Mutations at the interface of an antibody Fv and a SipL SPOCS domain-containing protein

A site made largely of β-strands poses a mixed chemical problem: a binder must replace the water around polar backbone groups while accommodating both oily and charged side chains. Here the site belonged to a SipL SPOCS domain-containing protein from Pseudobacteroides. All structures and binding effects described were computed rather than measured.

Target sequence: MNSEIVLTSILLGSQDNIKSRKVLKGSFVLEEGQMDIYEIRKINAAICDVNDYEDEGTYYASGKVKVTMDYLVEKDCDNVESITYYLPFFLNREDKLEELQLERLSINVLFPRSLEIEAYVISCSCK

Starting Fv: VH: QVQLQESGPGLVKPSETLSLTCSISGVSISTQVLSWIRQSPGKGLEWIGYIYSSGSTYYNPSLKSRLTISVDTSKNQFSLKITSVTAADTAVYYCASGDKYLPSYFEYWGQGTPVTVSS VL: EIVLTQSPATLSVSPGGRASLSCRASQSIDDYFSWYQQKPGQAPRLVIYGTDVPGTDISPRFSGSRSGTDFNLTISRMQSGDFAVYFCQQGVGGTATFGQGTKLEIK

Structure prediction before any mutation:
Amino acid sequence: MNSEIVLTSILLGSQDNIKSRKVLKGSFVLEEGQMDIYEIRKINAAICDVNDYEDEGTYYASGKVKVTMDYLVEKDCDNVESITYYLPFFLNREDKLEELQLERLSINVLFPRSLEIEAYVISCSCK
Amino acid sequence: QVQLQESGPGLVKPSETLSLTCSISGVSISTQVLSWIRQSPGKGLEWIGYIYSSGSTYYNPSLKSRLTISVDTSKNQFSLKITSVTAADTAVYYCASGDKYLPSYFEYWGQGTPVTVSS
Amino acid sequence: EIVLTQSPATLSVSPGGRASLSCRASQSIDDYFSWYQQKPGQAPRLVIYGTDVPGTDISPRFSGSRSGTDFNLTISRMQSGDFAVYFCQQGVGGTATFGQGTKLEIK
């Protein structure tokens, strides 16, 4: 049984500002001591740990998408647990002045205790 | 600076128990997934299992019946025991760790300790 | 059980050249895939994680890629310190398996 939650961020301006896009996909399993997910209540996501690289005139960025989820452990209960996972990335940039943004995030909870997380990270020109 | 160091006997008799300890410094053990990996001349690298600081363990199914991995958070140490060893358990044993909030890969490694099972 | 098959077993490359190493997974593992370098007498060292993300202090000369279940490590402008054995590793579902290794040697 699957539940999918999608978050989308739309940049003001246009798609023409997007210079590169990386789709990140990862699978996670809760550790044995964590309570099962009944229902996700809140999702926070951000790009973090960004580092810039240059090799022979080509620019790159590395970083992580940090995804924090608060979830209920049972139907009709007040008990909320929080988990955090990271999706590492490495992408090309045309210019080191480009901005990294999280375009889309999708979380799919798979019975009994696994998650699929898909994130779209873009590098864009800030005008 | 994160450092891992294996310690334990380098020679174990067949049918006895292999017992190793890994000491960790430079990082909080509570943020890490703590792993044992071995490397033998014929088989290459083989994951043995891992443990969280909570005590939760995951074992390689092929070895699970003979394994115990334990953690002592007060000493920043974790340990490996393999019972009923045979010559097939002769290997270099590594401890390794990585951030528990990242996918399973091994960022920090100890130097490795050779263990020979000899009759 | 997920099996990783590396090819070739041995690859000979001249210094300054370009190496391409392959690893094939027996089933889908998404991007939970890493490459390690091991020199004689040393522990493995993380080179690439997440299919294409360089590890700490790893040169951009190392790049990773994936097509389906086929993964590649490319090393450009080979230097003396790059000649070693390389292992691939998958980490799906809280488990880990390693490939059998590719030895990268001077031509």

Residues are numbered sequentially along each chain, not by an antibody convention.

The first candidate combined light-chain D30L/V92Y. D30 in CDR-L1 grazed target K25 and S27, while V92 in CDR-L3 had no steady contact. Estimated affinity was far higher than that of the starting design, and both mutations were kept. Light-chain L30 packed against target G26, and light-chain Y92 brushed target S27, which lost its packing with light-chain Y32. Added nonpolar contact may have helped, but neither mutation was tested alone.

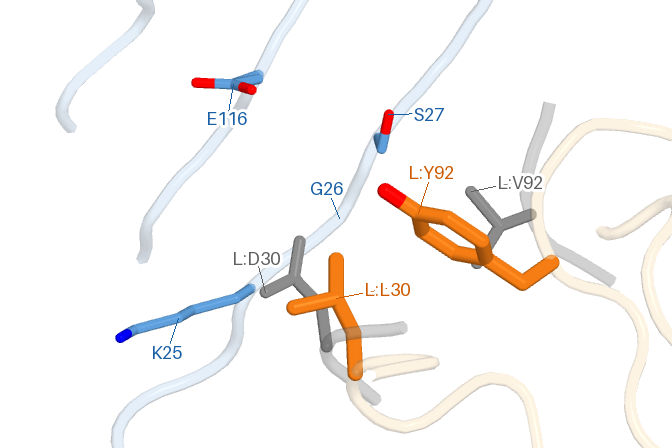
Light-chain D30L/V92Y near target K25, G26, S27 and E116, with old side chains gray, new ones orange and target residues blue. Only one of the repeated predictions is pictured each time, with dashes for its possible hydrogen bonds; only those that persist from model to model count as bonds in the text.

Light-chain G94Y replaced a CDR-L3 glycine that had no lasting contact. In the model, this candidate seemed to bind more strongly than the best design so far, and it was carried forward. The tyrosine lay against target V29 and hydrogen-bonded to its backbone, probably helping by extending the interface.

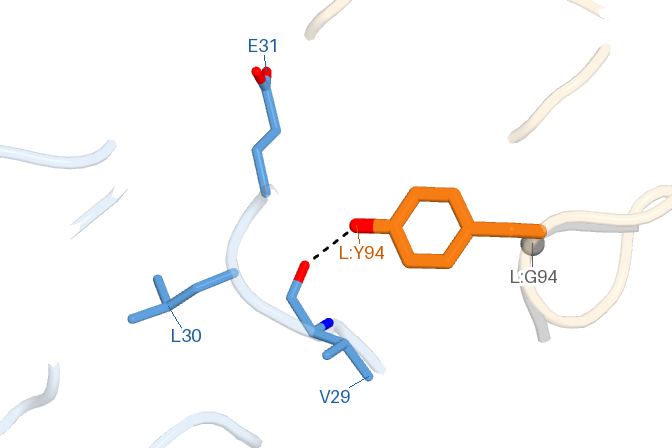
Light-chain G94Y near target V29, L30 and E31.

Light-chain D52E lengthened a CDR-L2 acid that formed a salt bridge with target K22. Calculations indicated a roughly neutral effect on complex formation, and D52 stayed. Glutamate kept the bridge and reached target F90, and heavy-chain S56 and Y58 gained hydrogen bonds. Light-chain V53 lost its own contact with target F90, perhaps offsetting these gains.

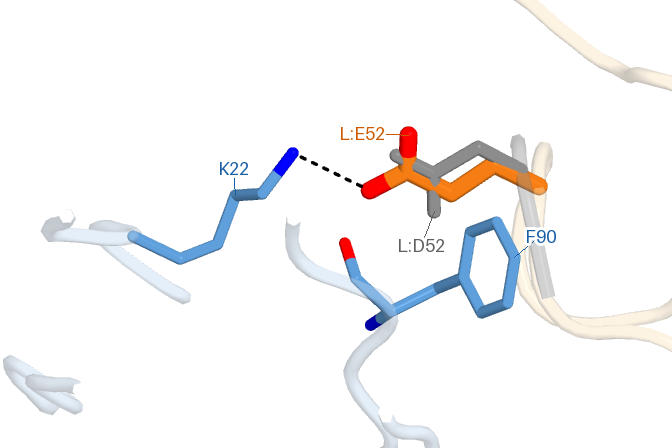
Light-chain D52E beside target K22 and F90.

Heavy-chain D99W was paired with light-chain L30T. The CDR-H3 aspartate grazed target Y86, and the leucine rested on target G26. The predicted interface was far worse than that of the best design so far. Tryptophan packed against target K64 and Y86, but threonine made no steady contact, and heavy-chain S54 lost its hydrogen bond to target E31. Either mutation could have been responsible.

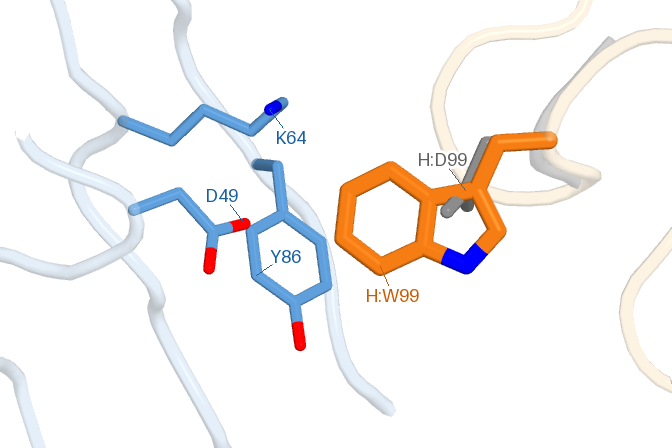
Heavy-chain D99W near target D49, K64 and Y86.

Heavy-chain D99V came with light-chain V53D, changing the aspartate near target Y86 and a CDR-L2 valine seated on target P88, F89 and F90. Affinity was estimated to fall far below that of the best design so far, and the complex could not be modelled reliably. Placing a charge on that nonpolar patch was plausibly costly, although the two effects were not separated.

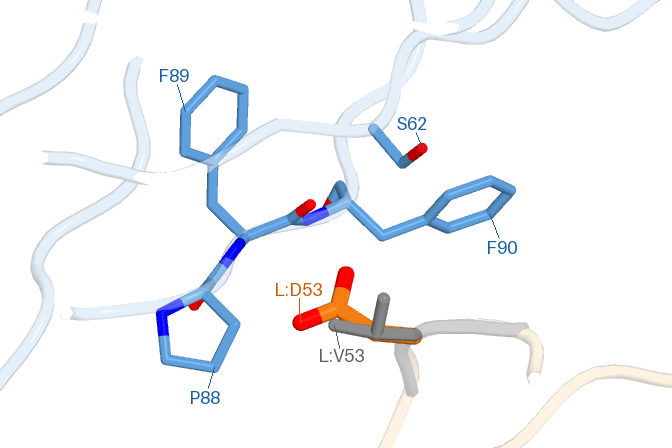
Light-chain V53D, laid onto the earlier design's pose, near target S62, P88, F89 and F90.

Heavy-chain Y101L altered a CDR-H3 tyrosine that packed against target T84 and Y86 and shared a backbone hydrogen bond with the latter. Modelled binding appeared much weaker than for the best design so far. Leucine retained these contacts, so they did not explain the drop, though the bond from heavy-chain S54 to target E31 disappeared.

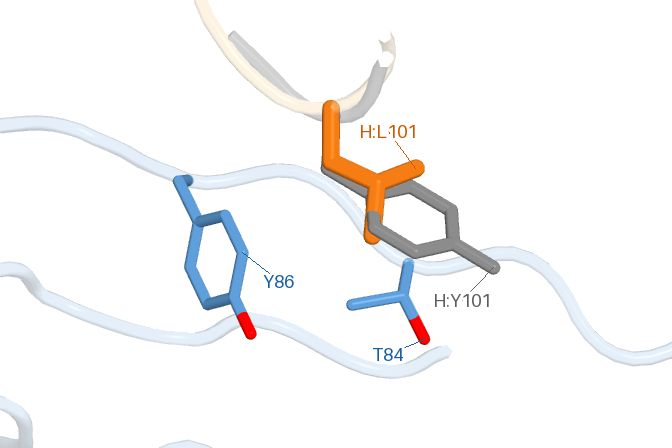
Heavy-chain Y101L beside target T84 and Y86.

Light-chain Y49T shortened a framework residue resting on target P88. Calculations indicated that it strongly disfavored complex formation. Threonine made no steady contact, presumably lacking the ring's reach. Light-chain L30 and P54 also lost contacts with target G26 and Y53, respectively, while light-chain P60 gained one with target Y53.

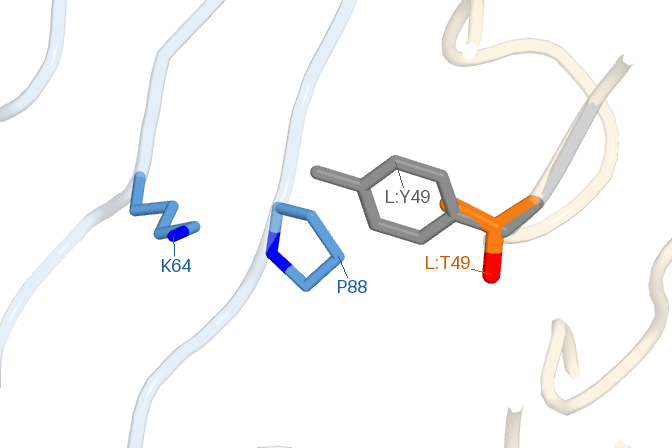
Light-chain Y49T near target K64 and P88.

Light-chain Y32K replaced a CDR-L1 tyrosine hydrogen-bonded to the backbone of target S27. The interface was predicted to be much poorer than in the best design so far, and no reliable binding mode emerged. A positive charge near target K25 may have been unfavorable.

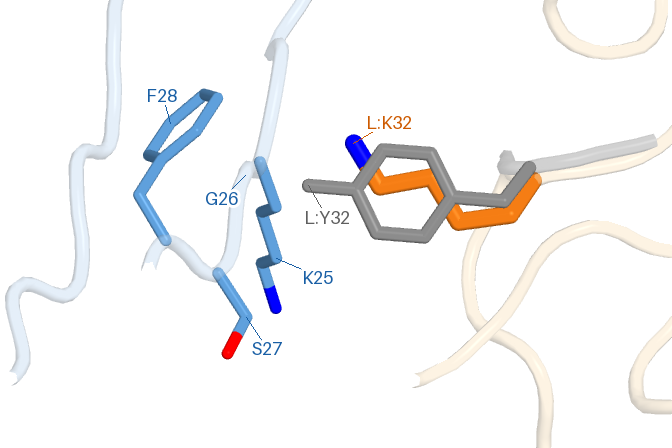
Light-chain Y32K, laid onto the earlier design's pose, beside target K25 through F28.

Light-chain P54L changed a CDR-L2 proline nestled against target Y53 and F90. Estimated affinity was far lower than that of the best design so far. The Fv could not be placed confidently; the loop may have depended on proline's compact ring and restricted backbone.

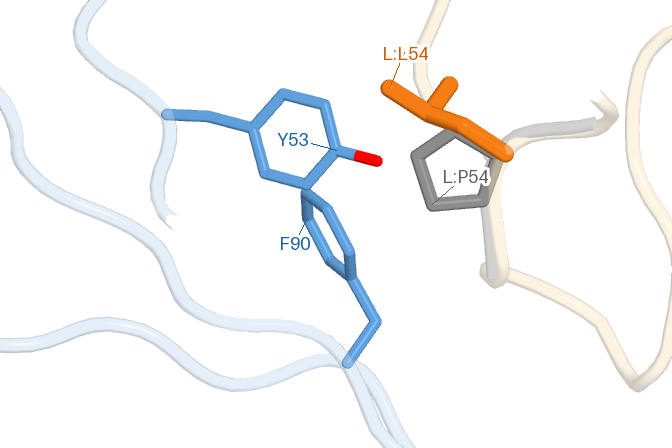
Light-chain P54L near target Y53 and F90.

Heavy-chain S54Y/Y101D changed the CDR-H2 serine bonded to target E31 and the tyrosine lying against target T84 and Y86. In the model, binding seemed far weaker than for the best design so far. Heavy-chain Y54 kept the hydrogen bond, but heavy-chain Y52 lost its packing against target E31. Heavy-chain D101 still touched target Y86 but lost the backbone bond and the contact with target T84. These losses probably mattered, though neither mutation was isolated.

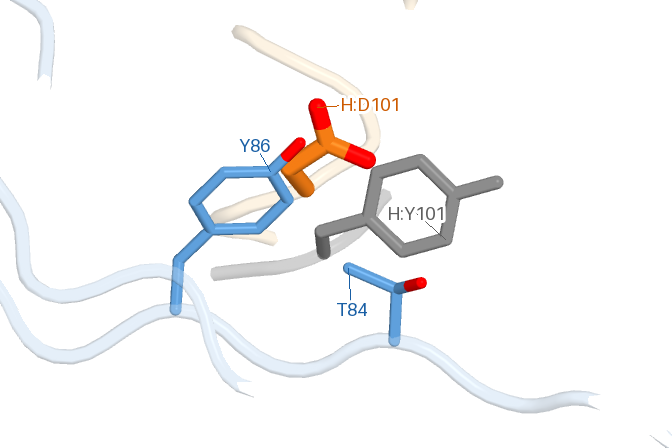
Heavy-chain Y101D beside target T84 and Y86.

Light-chain P54F put an aromatic residue in place of the proline contacting target Y53 and F90. By calculation, complex formation was strongly disfavored, with no dependable pose. As with leucine, hydrophobic bulk apparently could not substitute for proline's shape.

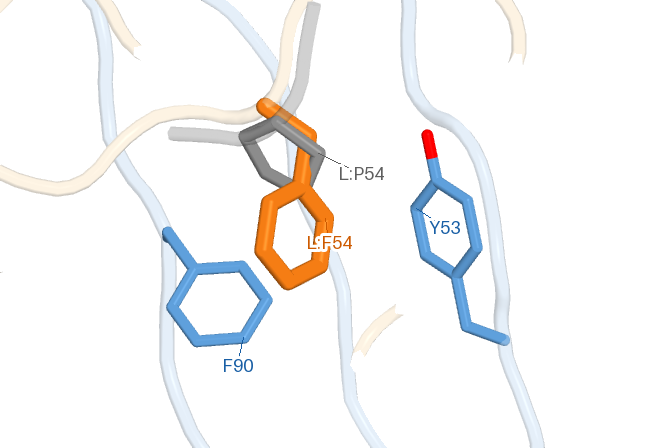
Light-chain P54F near target Y53 and F90.

Heavy-chain D99L changed only the aspartate that grazed target Y86. The predicted interface was far worse than that of the best design so far, and its geometry was uncertain. So slight a contact could not explain this; the aspartate may instead have supported the conformation of CDR-H3.

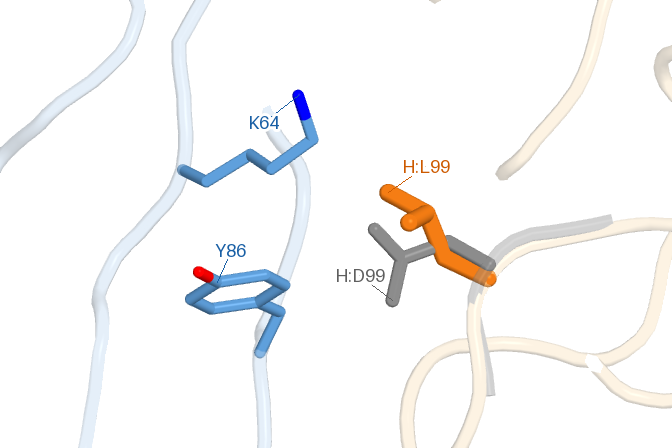
Heavy-chain D99L, laid onto the earlier design's pose, near target K64 and Y86.

Light-chain Y32D replaced the tyrosine bonded to the backbone of target S27. Estimated affinity exceeded that of the best design so far, and the mutation was kept. Aspartate preserved that bond, also hydrogen-bonded to the serine's side chain, and packed against target G26 and S27. Heavy-chain K100 gained a salt bridge with target E31, heavy-chain P103 met target F28, and light-chain L30 reached target K25, while contacts with target T84 and Y53 were lost. The short acid may have let the Fv settle closer to this strand.

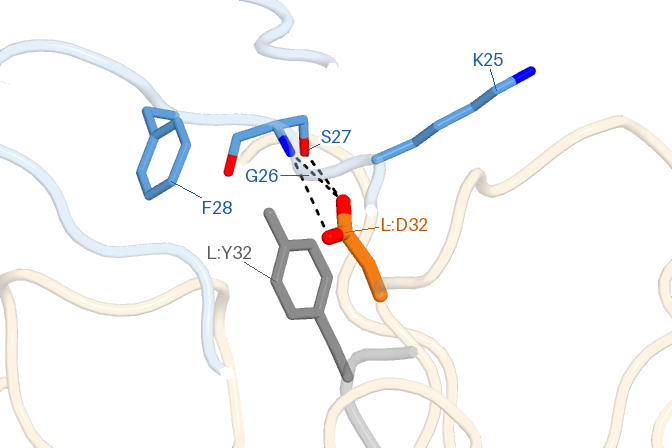
Light-chain Y32D beside target K25 through F28.

Light-chain P54S replaced the proline, which now rested only on target F90. Modelled binding appeared much weaker than for the best design so far. The Fv adopted a different pose, with serine just brushing target I10 and L11. A small replacement thus fared poorly too, again suggesting a role for proline's rigidity.

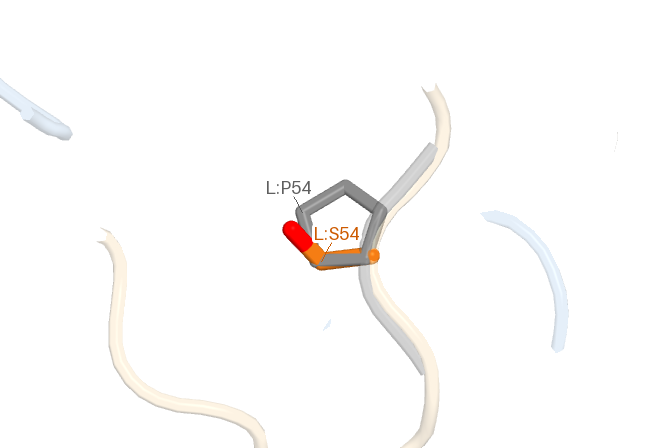
Light-chain P54S, with the old binder laid onto the new pose and no target residue close enough to draw.

Light-chain L30E/D32S changed the leucine spanning target K25, G26, S27 and E116 and the aspartate contacting target G26 and S27. Calculations indicated that the pair strongly disfavored complex formation. Glutamate still packed against target K25 but sat near the like-charged target E116, and serine only grazed target S27. Repulsion and lost hydrogen bonds may both have contributed, despite a new contact between heavy-chain P103 and target P88.

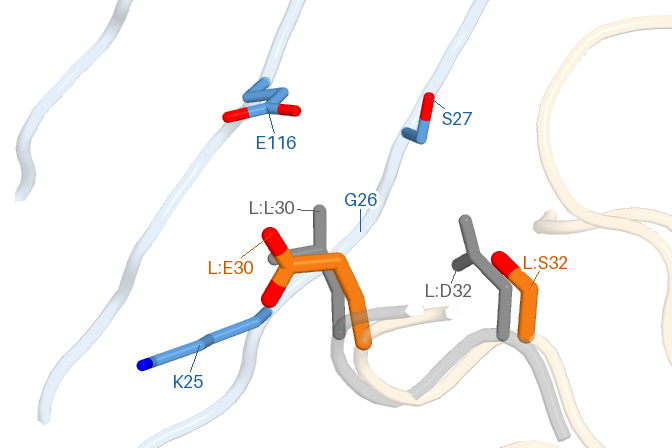
Light-chain L30E/D32S near target K25, G26, S27 and E116.

Heavy-chain P103M altered a CDR-H3 proline lying against target F28. The predicted interface was about equal to that of the best design so far, and proline stayed. Methionine made only glancing contact there, suggesting that this packing contributed little.

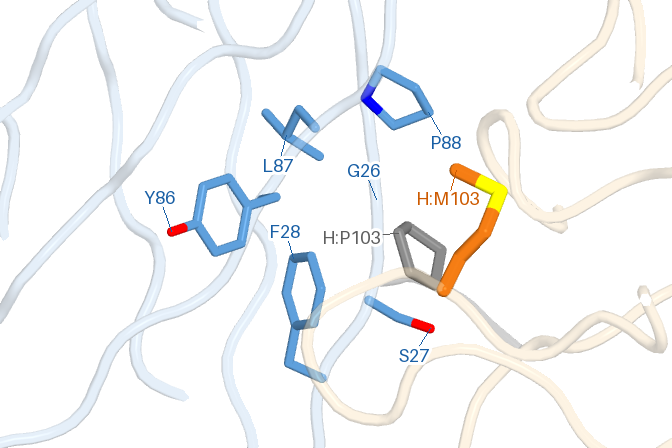
Heavy-chain P103M near target G26 through F28 and Y86 through P88.

Light-chain D32E lengthened the acid contacting target G26 and S27. Affinity was estimated to be lower than that of the best design so far. Glutamate kept the interactions with target S27 but no longer packed against target G26, and light-chain G93 lost its backbone hydrogen bond to target S27. The extra methylene probably loosened the fit.

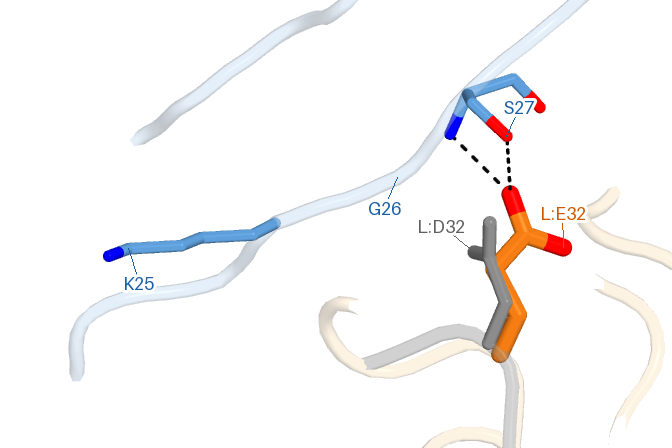
Light-chain D32E beside target K25, G26 and S27.

The best design overall carried light-chain D30L/Y32D/V92Y/G94Y. Its interface was modelled confidently, and it was predicted to bind far better than the starting Fv.

Final Fv: VH: QVQLQESGPGLVKPSETLSLTCSISGVSISTQVLSWIRQSPGKGLEWIGYIYSSGSTYYNPSLKSRLTISVDTSKNQFSLKITSVTAADTAVYYCASGDKYLPSYFEYWGQGTPVTVSS VL: EIVLTQSPATLSVSPGGRASLSCRASQSILDDFSWYQQKPGQAPRLVIYGTDVPGTDISPRFSGSRSGTDFNLTISRMQSGDFAVYFCQQGYGYTATFGQGTKLEIK

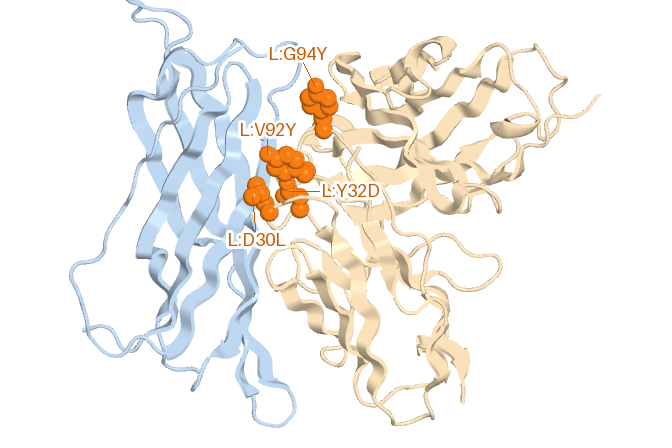
The whole final complex, with the target pale blue, the binder pale orange and the side chains that differ from the start as orange spheres.

The predictions favored a light chain fitted closely along the target strand from K25 to V29, with a short, hydrogen-bonding acid at light-chain position 32 and tyrosine at 94. Light-chain L30 and Y92 were favored as a pair, both ultimately contacting target S27 and E116. Against the nonpolar target stretch from P88 to F90, the predictions favored keeping light-chain Y49, V53 and P54: an aromatic ring, a small hydrophobe and a rigid proline. Near target Y86, they favored acidic D99 and aromatic Y101 on the heavy chain. Either acid served at light-chain 52, opposite target K22, and heavy-chain 103 tolerated methionine. The predictions argued against lysine or a longer acid at light-chain 32, shortening light-chain Y49, replacing light-chain P54, and hydrophobic residues at heavy-chain 99. Acids at light-chain 30 and 53 also looked unfavorable, though that evidence came only from paired mutations.